Nanobody variants against a Cyanophyceae DUF1902 domain-containing protein

The target was a DUF1902 domain-containing protein from Cyanophyceae: MIKSYSIEAFWDAESGVWVATSEDVPGLATEAETLDTLNNKLRQMIPELLILNGIVAEDYTGSIAIELTTHRQEIIEIVS

The starting nanobody, numbered sequentially along its chain, was: QLQLQESGPGLVKPSETLSLTCTVSGGSIDSSADFWGWIRQPPGKGLEWIGHILRSGKTYYNPSLENRVTISVDTSKNQFSLKLSSVTAADTAVYYCARMAYDEGSDSLELYRGQGTLVTVSS

Structure prediction before any mutation:
Amino acid sequence: MIKSYSIEAFWDAESGVWVATSEDVPGLATEAETLDTLNNKLRQMIPELLILNGIVAEDYTGSIAIELTTHRQEIIEIVS
Amino acid sequence: QLQLQESGPGLVKPSETLSLTCTVSGGSIDSSADFWGWIRQPPGKGLEWIGHILRSGKTYYNPSLENRVTISVDTSKNQFSLKLSSVTAADTAVYYCARMAYDEGSDSLELYRGQGTLVTVSS
């Protein structure tokens, strides 16, 4: 089973960006205007942070999985 | 070549505020870097993320440090800083400032880290 790392992303309406953080990947906090760009960033940042923190060996050649969970709340008014 | 250098007192008394400055040279702190931030390594332990500031100006802090952390930027001096209040012996560590920048065009990540500075919390 490939090791899976959980990433939480929420929409920050004030800034107009998705913000990603993780308890599984120390030091991961980044943002992007779209989820596609966010996912591209995460693919590059997560391996580097895992290696920096000694969670993954520098010479590791296997695969990891990320599980991106997104949260966005909107208020919808019901008329009548 | 972009370089990062930590500066500040090496000794801080318990209950006081730890204050460090990171001076950036060879590049501008106003650049499109993804984050400018701080990490630390307590003696005999792994690295611990402290917090950082994103390109948007929004700050993110490690929840384990609660509300003791403030990170700020002085663009006129090309510096950013760390303040950690109410320190204890557990805050003794080597502190590093860092920059991480993602380039969407090349789909690549650049990492820069300072040399680190030891801060000891002791009476």

All structures and outcomes here were computed predictions, and none was measured in an assay.

Trial 1 made the binder edits Asp34Trp/Tyr102Ser. Asp34 in CDR1 had formed a salt bridge with target Lys41, and Tyr102 in CDR3 had rested against the target's helical Asn40, Lys41 and Gln44. The variant scored below the parent. It could not be placed reliably, so lost charge pairing and lost aromatic packing were both only possible causes.

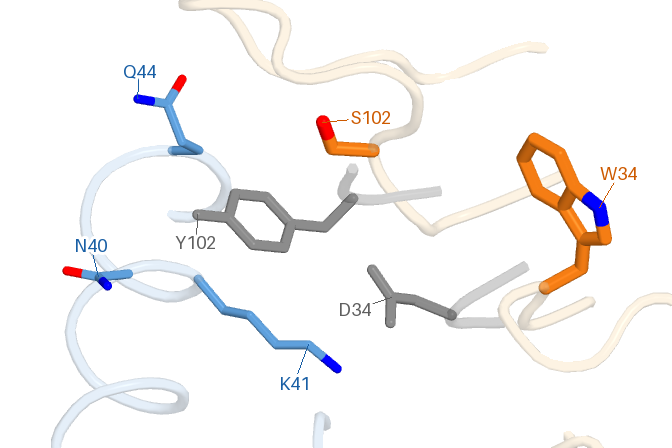
Asp34Trp/Tyr102Ser overlaid on the parent's pose, with old side chains gray, new ones orange, and target Asn40, Lys41 and Gln44 blue. Each close-up shows one of several predicted models, with close polar atoms joined by dashes; the discussion ignores those that don't recur across predictions.

Trial 2 combined Tyr102Trp/Asp107His in CDR3. Near the tyrosine's patch, Asp107 had paired with target Arg43 and made a backbone hydrogen bond to target Gln44. Computed binding held about level, and the parent stayed. Tryptophan still covered target Lys41 and Gln44, while histidine only grazed Gln44. Another aromatic ring could apparently serve at 102, and the salt bridge seemed dispensable.

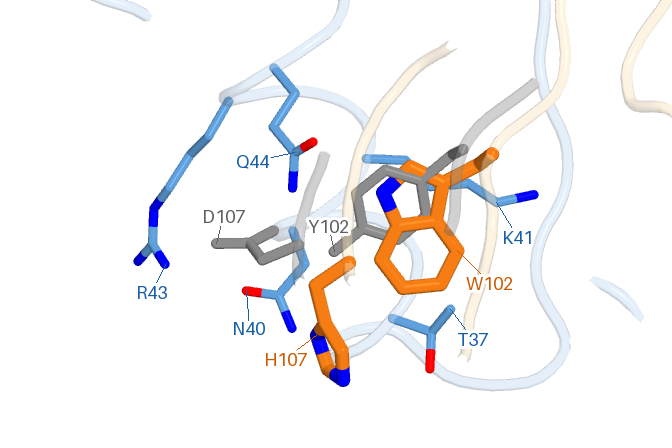
Tyr102Trp/Asp107His with target Asn40, Lys41, Arg43 and Gln44.

Trial 3, Asp34Ile/Tyr102Gln, replaced the acid and the ring that both met target Lys41. It underperformed in silico. No dependable pose emerged, and the two edits' effects could not be separated.

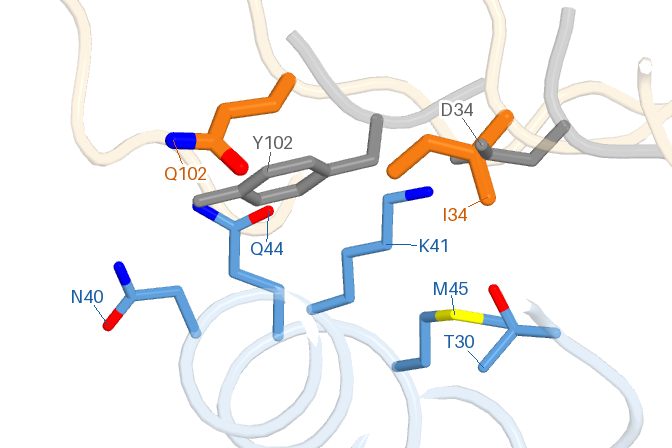
Asp34Ile/Tyr102Gln with target Thr30, Asn40, Lys41, Gln44 and Met45.

Trial 4 introduced Leu109Asp in CDR3, where leucine had lain against target Gln44, Met45 and Glu48. It scored about even with the parent and was not kept. Its pose was uncertain, so it only hinted that leucine's bulk was unnecessary.

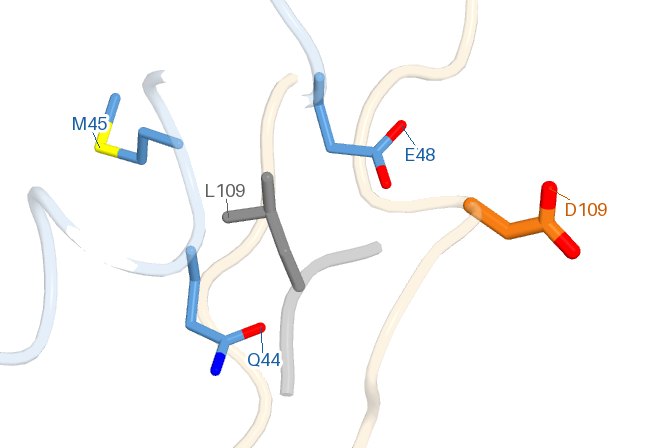
Leu109Asp overlaid on the parent's pose beside target Gln44, Met45 and Glu48.

Trial 5 paired Phe35Tyr/Leu111Asp. Phe35 in CDR1 had lacked a consistent target contact, and Leu111 in CDR3 had just brushed target Glu48. Computed binding was essentially unchanged, and neither edit was retained. Tyrosine lightly touched target Gly27 and Met45, while aspartate sat near the like-charged Glu48. Both positions probably contributed little contact in this parent.

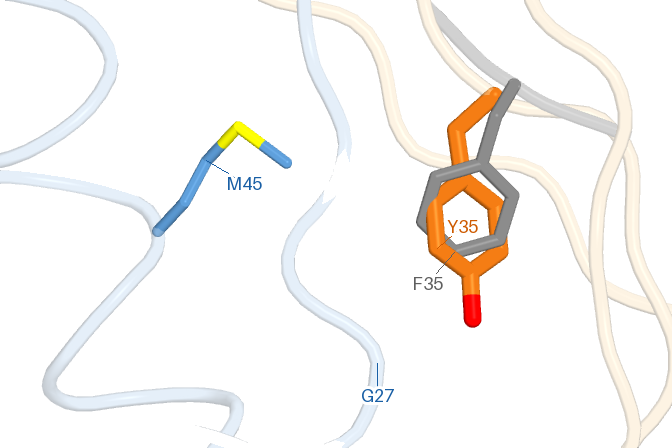
Phe35Tyr with target Gly27 and Met45.

Trial 6, Tyr102Leu/Leu111Asn, changed the ring on the target helix and the leucine bordering target Glu48. The variant scored below the parent. There was no trustworthy pose to explain why, although the result fitted a preference for an aromatic residue at 102.

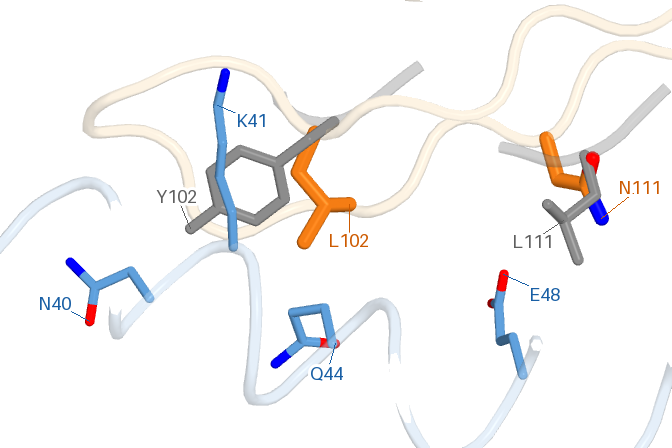
Tyr102Leu/Leu111Asn with target Asn40, Lys41, Gln44 and Glu48.

Trial 7 made Phe35Ser alone, removing a ring with no steady partner on the target. It outperformed the parent in silico and replaced it. Serine made no steady contact either, but binder Trp49 gained a hydrogen bond to target Asn53, as did the backbone of binder Arg55 to target Glu31. Binder His52 moved its hydrogen bond from the target backbone at Ala29 to Gly27. The smaller side chain may have let its neighbours settle more favorably.

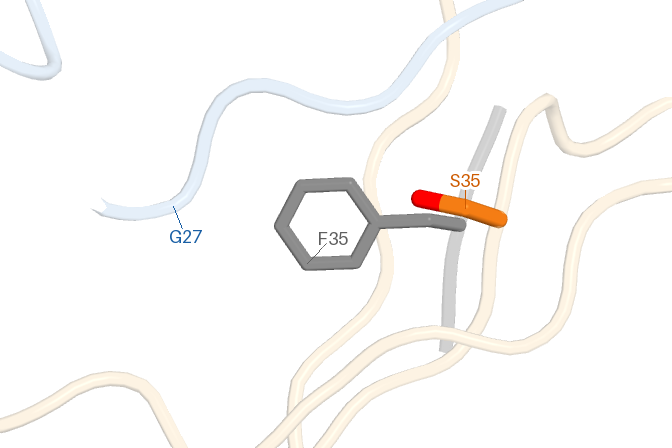
Phe35Ser with target Gly27.

Trial 8, Leu109Ala, shortened a side chain that had touched target Gln44 and Met45. Computed binding went up, and the edit was carried forward. Alanine kept both contacts, binder Leu111 now packed against target Leu52, and binder Tyr60 reached target Phe10. A hydrogen bond to target Thr37 and the salt bridge to target Arg43 disappeared. Less bulk probably allowed a better fit along the helix, outweighing those polar losses.

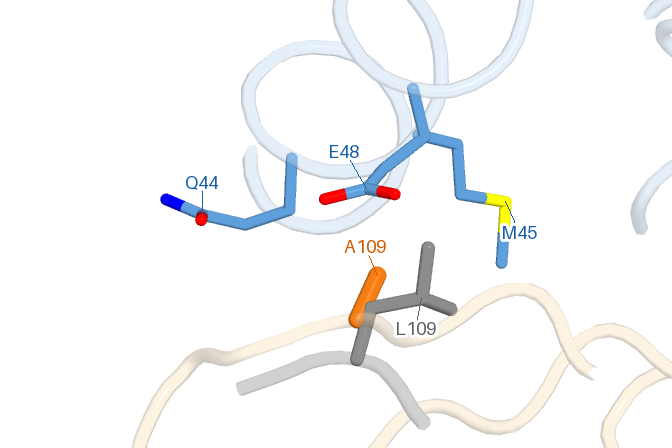
Leu109Ala with target Gln44, Met45 and Glu48.

Trial 9 tested Met100Phe/Asp107Thr in CDR3. Met100 had nestled against target Met45 and Leu49, and the Asp107 backbone had bonded to target Gln44. The pair underperformed in silico. Phenylalanine met the same hydrophobic residues and threonine scarcely reached Gln44, which bonded instead to the backbones of binder Ser106 and Ala109. Contact with target Phe10 was lost. These mixed changes did not single out either edit.

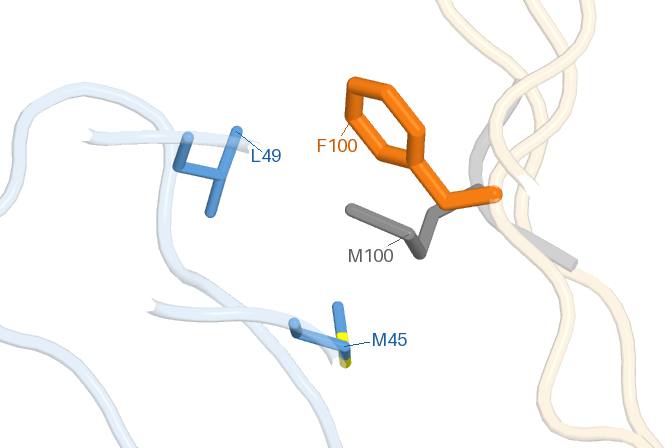
Met100Phe with target Met45 and Leu49.

Trial 10 applied Leu111Asn to the leucine now resting on target Leu52. Computed binding went down sharply. Asparagine only skimmed target Met45, Glu48, Leu49 and Leu52, and binder Trp49 lost its contacts with target Pro26 and Asn53. Position 111 had probably become a hydrophobic anchor, which would explain why aspartate was tolerated before that packing formed.

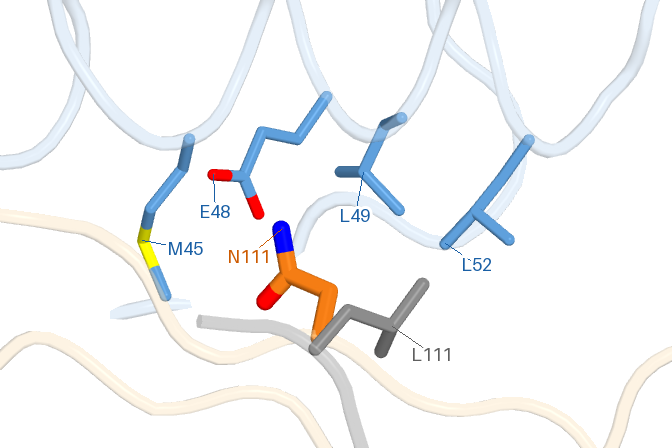
Leu111Asn with target Met45, Glu48, Leu49 and Leu52.

Trial 11, Tyr102Asn, replaced a ring that by then spanned target Asn40, Lys41, Gln44 and Met45. It scored far below the parent. The binder shifted, with Asn102 hydrogen-bonding to target Ala29, Thr30, Glu31 and Lys41, while binder Asp34 and Trp49 lost contacts. The new polar bonds apparently could not replace a broad ring lying on the helix.

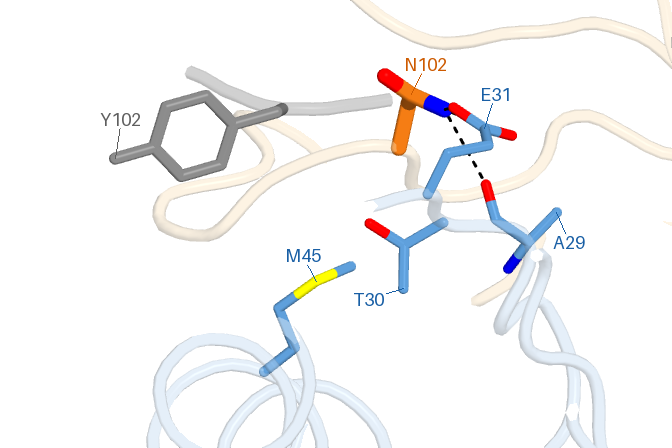
Tyr102Asn, with the parent overlaid on the variant's pose, beside target Ala29, Thr30, Glu31 and Met45.

Trial 12, Tyr102Gln/Glu104Asn, altered the same tyrosine and a CDR3 glutamate that had lightly touched target Thr37. It underperformed heavily in silico. Glutamine found no stable contact, asparagine merely grazed target Gln44, and binder Asp107 lost its backbone bond to that residue. Given the previous trial, the missing ring was the likelier cause, though it was not isolated here.

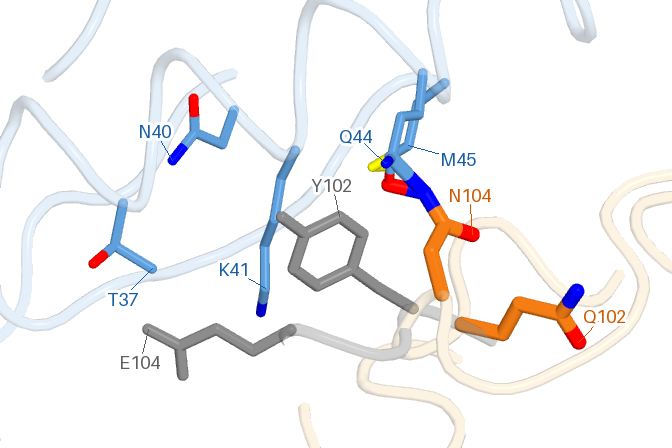
Tyr102Gln/Glu104Asn with target Thr37, Asn40, Lys41, Gln44 and Met45.

Trial 13 made Ser56Asp/Ser108Gln. Ser56 in CDR2 had hydrogen-bonded to target Glu31 through both side chain and backbone, while Ser108 in CDR3 had brushed target Gln44. Computed binding fell. Aspartate lost both bonds and only just reached target Ser15, and glutamine had no lasting contact. Repulsion between the new acid and target Glu31 may have contributed.

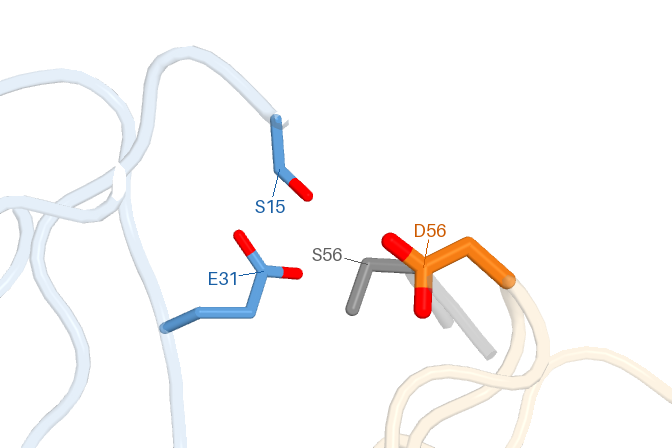
Ser56Asp with target Ser15 and Glu31.

Trial 14, Tyr60Trp, enlarged a CDR2 ring that had covered target Phe10, Val19 and Ala29. It scored on a par with the parent, which was retained. Tryptophan lay against target Thr21, Gly27 and Ala29, seemingly trading one patch for another of similar value.

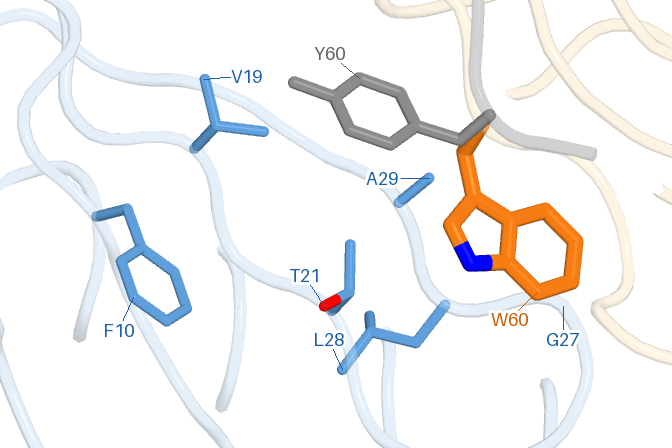
Tyr60Trp with target Phe10, Val19, Thr21, Gly27 and Ala29.

Trial 15 combined Lys58Arg/Tyr60Met in CDR2. Lys58 had formed salt bridges with target Asp12 and Glu14, beside the tyrosine's hydrophobic patch. The variant scored far above the parent and took its place. Arginine bridged target Asp12 and Glu31, hydrogen-bonded to Ser15 and leaned on Val19, while methionine kept contact with target Val19 and Ala29. Binder Leu111 added a backbone bond to target Glu48 and packing against Leu49. Arginine's broad charged group probably suited this acidic site, perhaps helped by a flexible neighbour, but neither edit was tested alone.

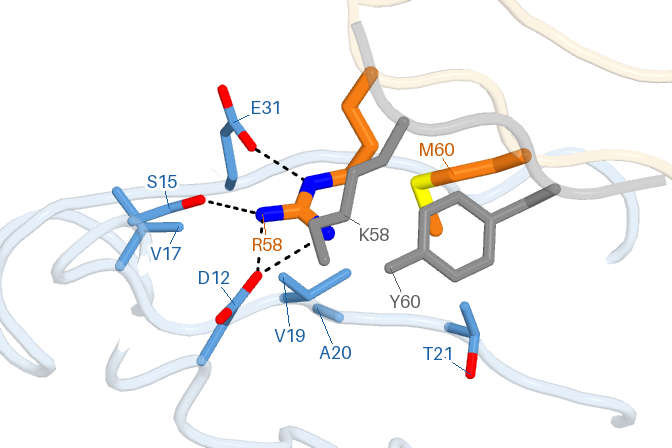
Lys58Arg/Tyr60Met with target Asp12, Ser15, Val19 and Glu31.

Trial 16 tested Ser35Thr/Leu111Tyr. Ser35 had marginally touched target Ala29, and Leu111 had fitted among target Glu48, Leu49 and Leu52. Computed binding dropped steeply. Tyrosine kept only the Leu52 contact, threonine grazed target Ala29 and Thr30, and binder Asp34 lost its hold on target Thr30 and Met45. Added bulk at either position may have disturbed the fit.

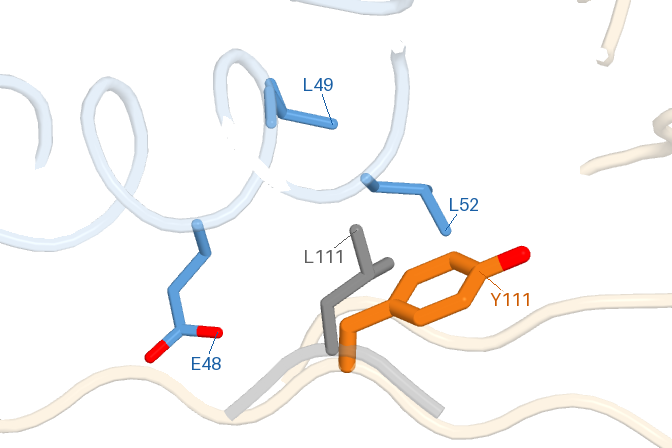
Leu111Tyr with target Glu48, Leu49 and Leu52.

The best design came from trial 15 and carried Phe35Ser/Lys58Arg/Tyr60Met/Leu109Ala. It scored far above the start, with a confidently predicted interface, and its sequence was: QLQLQESGPGLVKPSETLSLTCTVSGGSIDSSADSWGWIRQPPGKGLEWIGHILRSGRTMYNPSLENRVTISVDTSKNQFSLKLSSVTAADTAVYYCARMAYDEGSDSAELYRGQGTLVTVSS

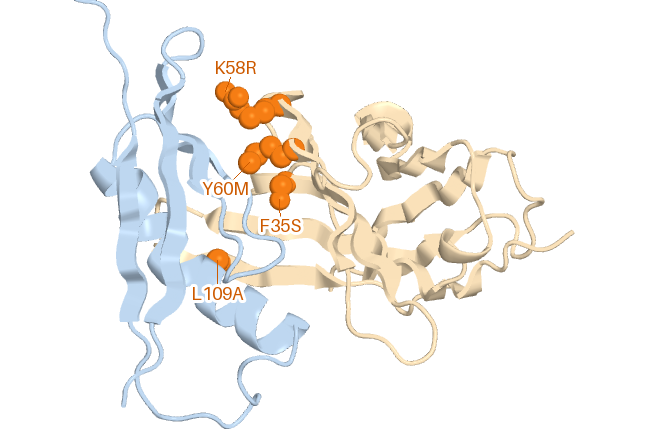
The final complex, with the target pale blue, the binder pale orange and side chains differing from the start as orange spheres.

Against the target's helical residues, the predictions favored a binder with an aromatic ring at 102, leucine at 111 and a small alanine at 109. Binder Met100 and the framework's Trp49 added packing around target Met45, Leu49 and Leu52, and binder Asp34 paired with target Lys41. Against the strands, they favored binder Arg58 together with Met60, reaching target Asp12, Glu31 and Val19, and a neutral hydrogen-bond donor at 56. A small serine suited binder position 35 despite making little contact. The clearest things to avoid were a small polar residue at 102 and a polar replacement for Leu111 once it was packed. An acid at 56, phenylalanine at 100, tyrosine at 111 and hydrophobic residues at 34 were also disfavored in silico, though each was seen only alongside another edit.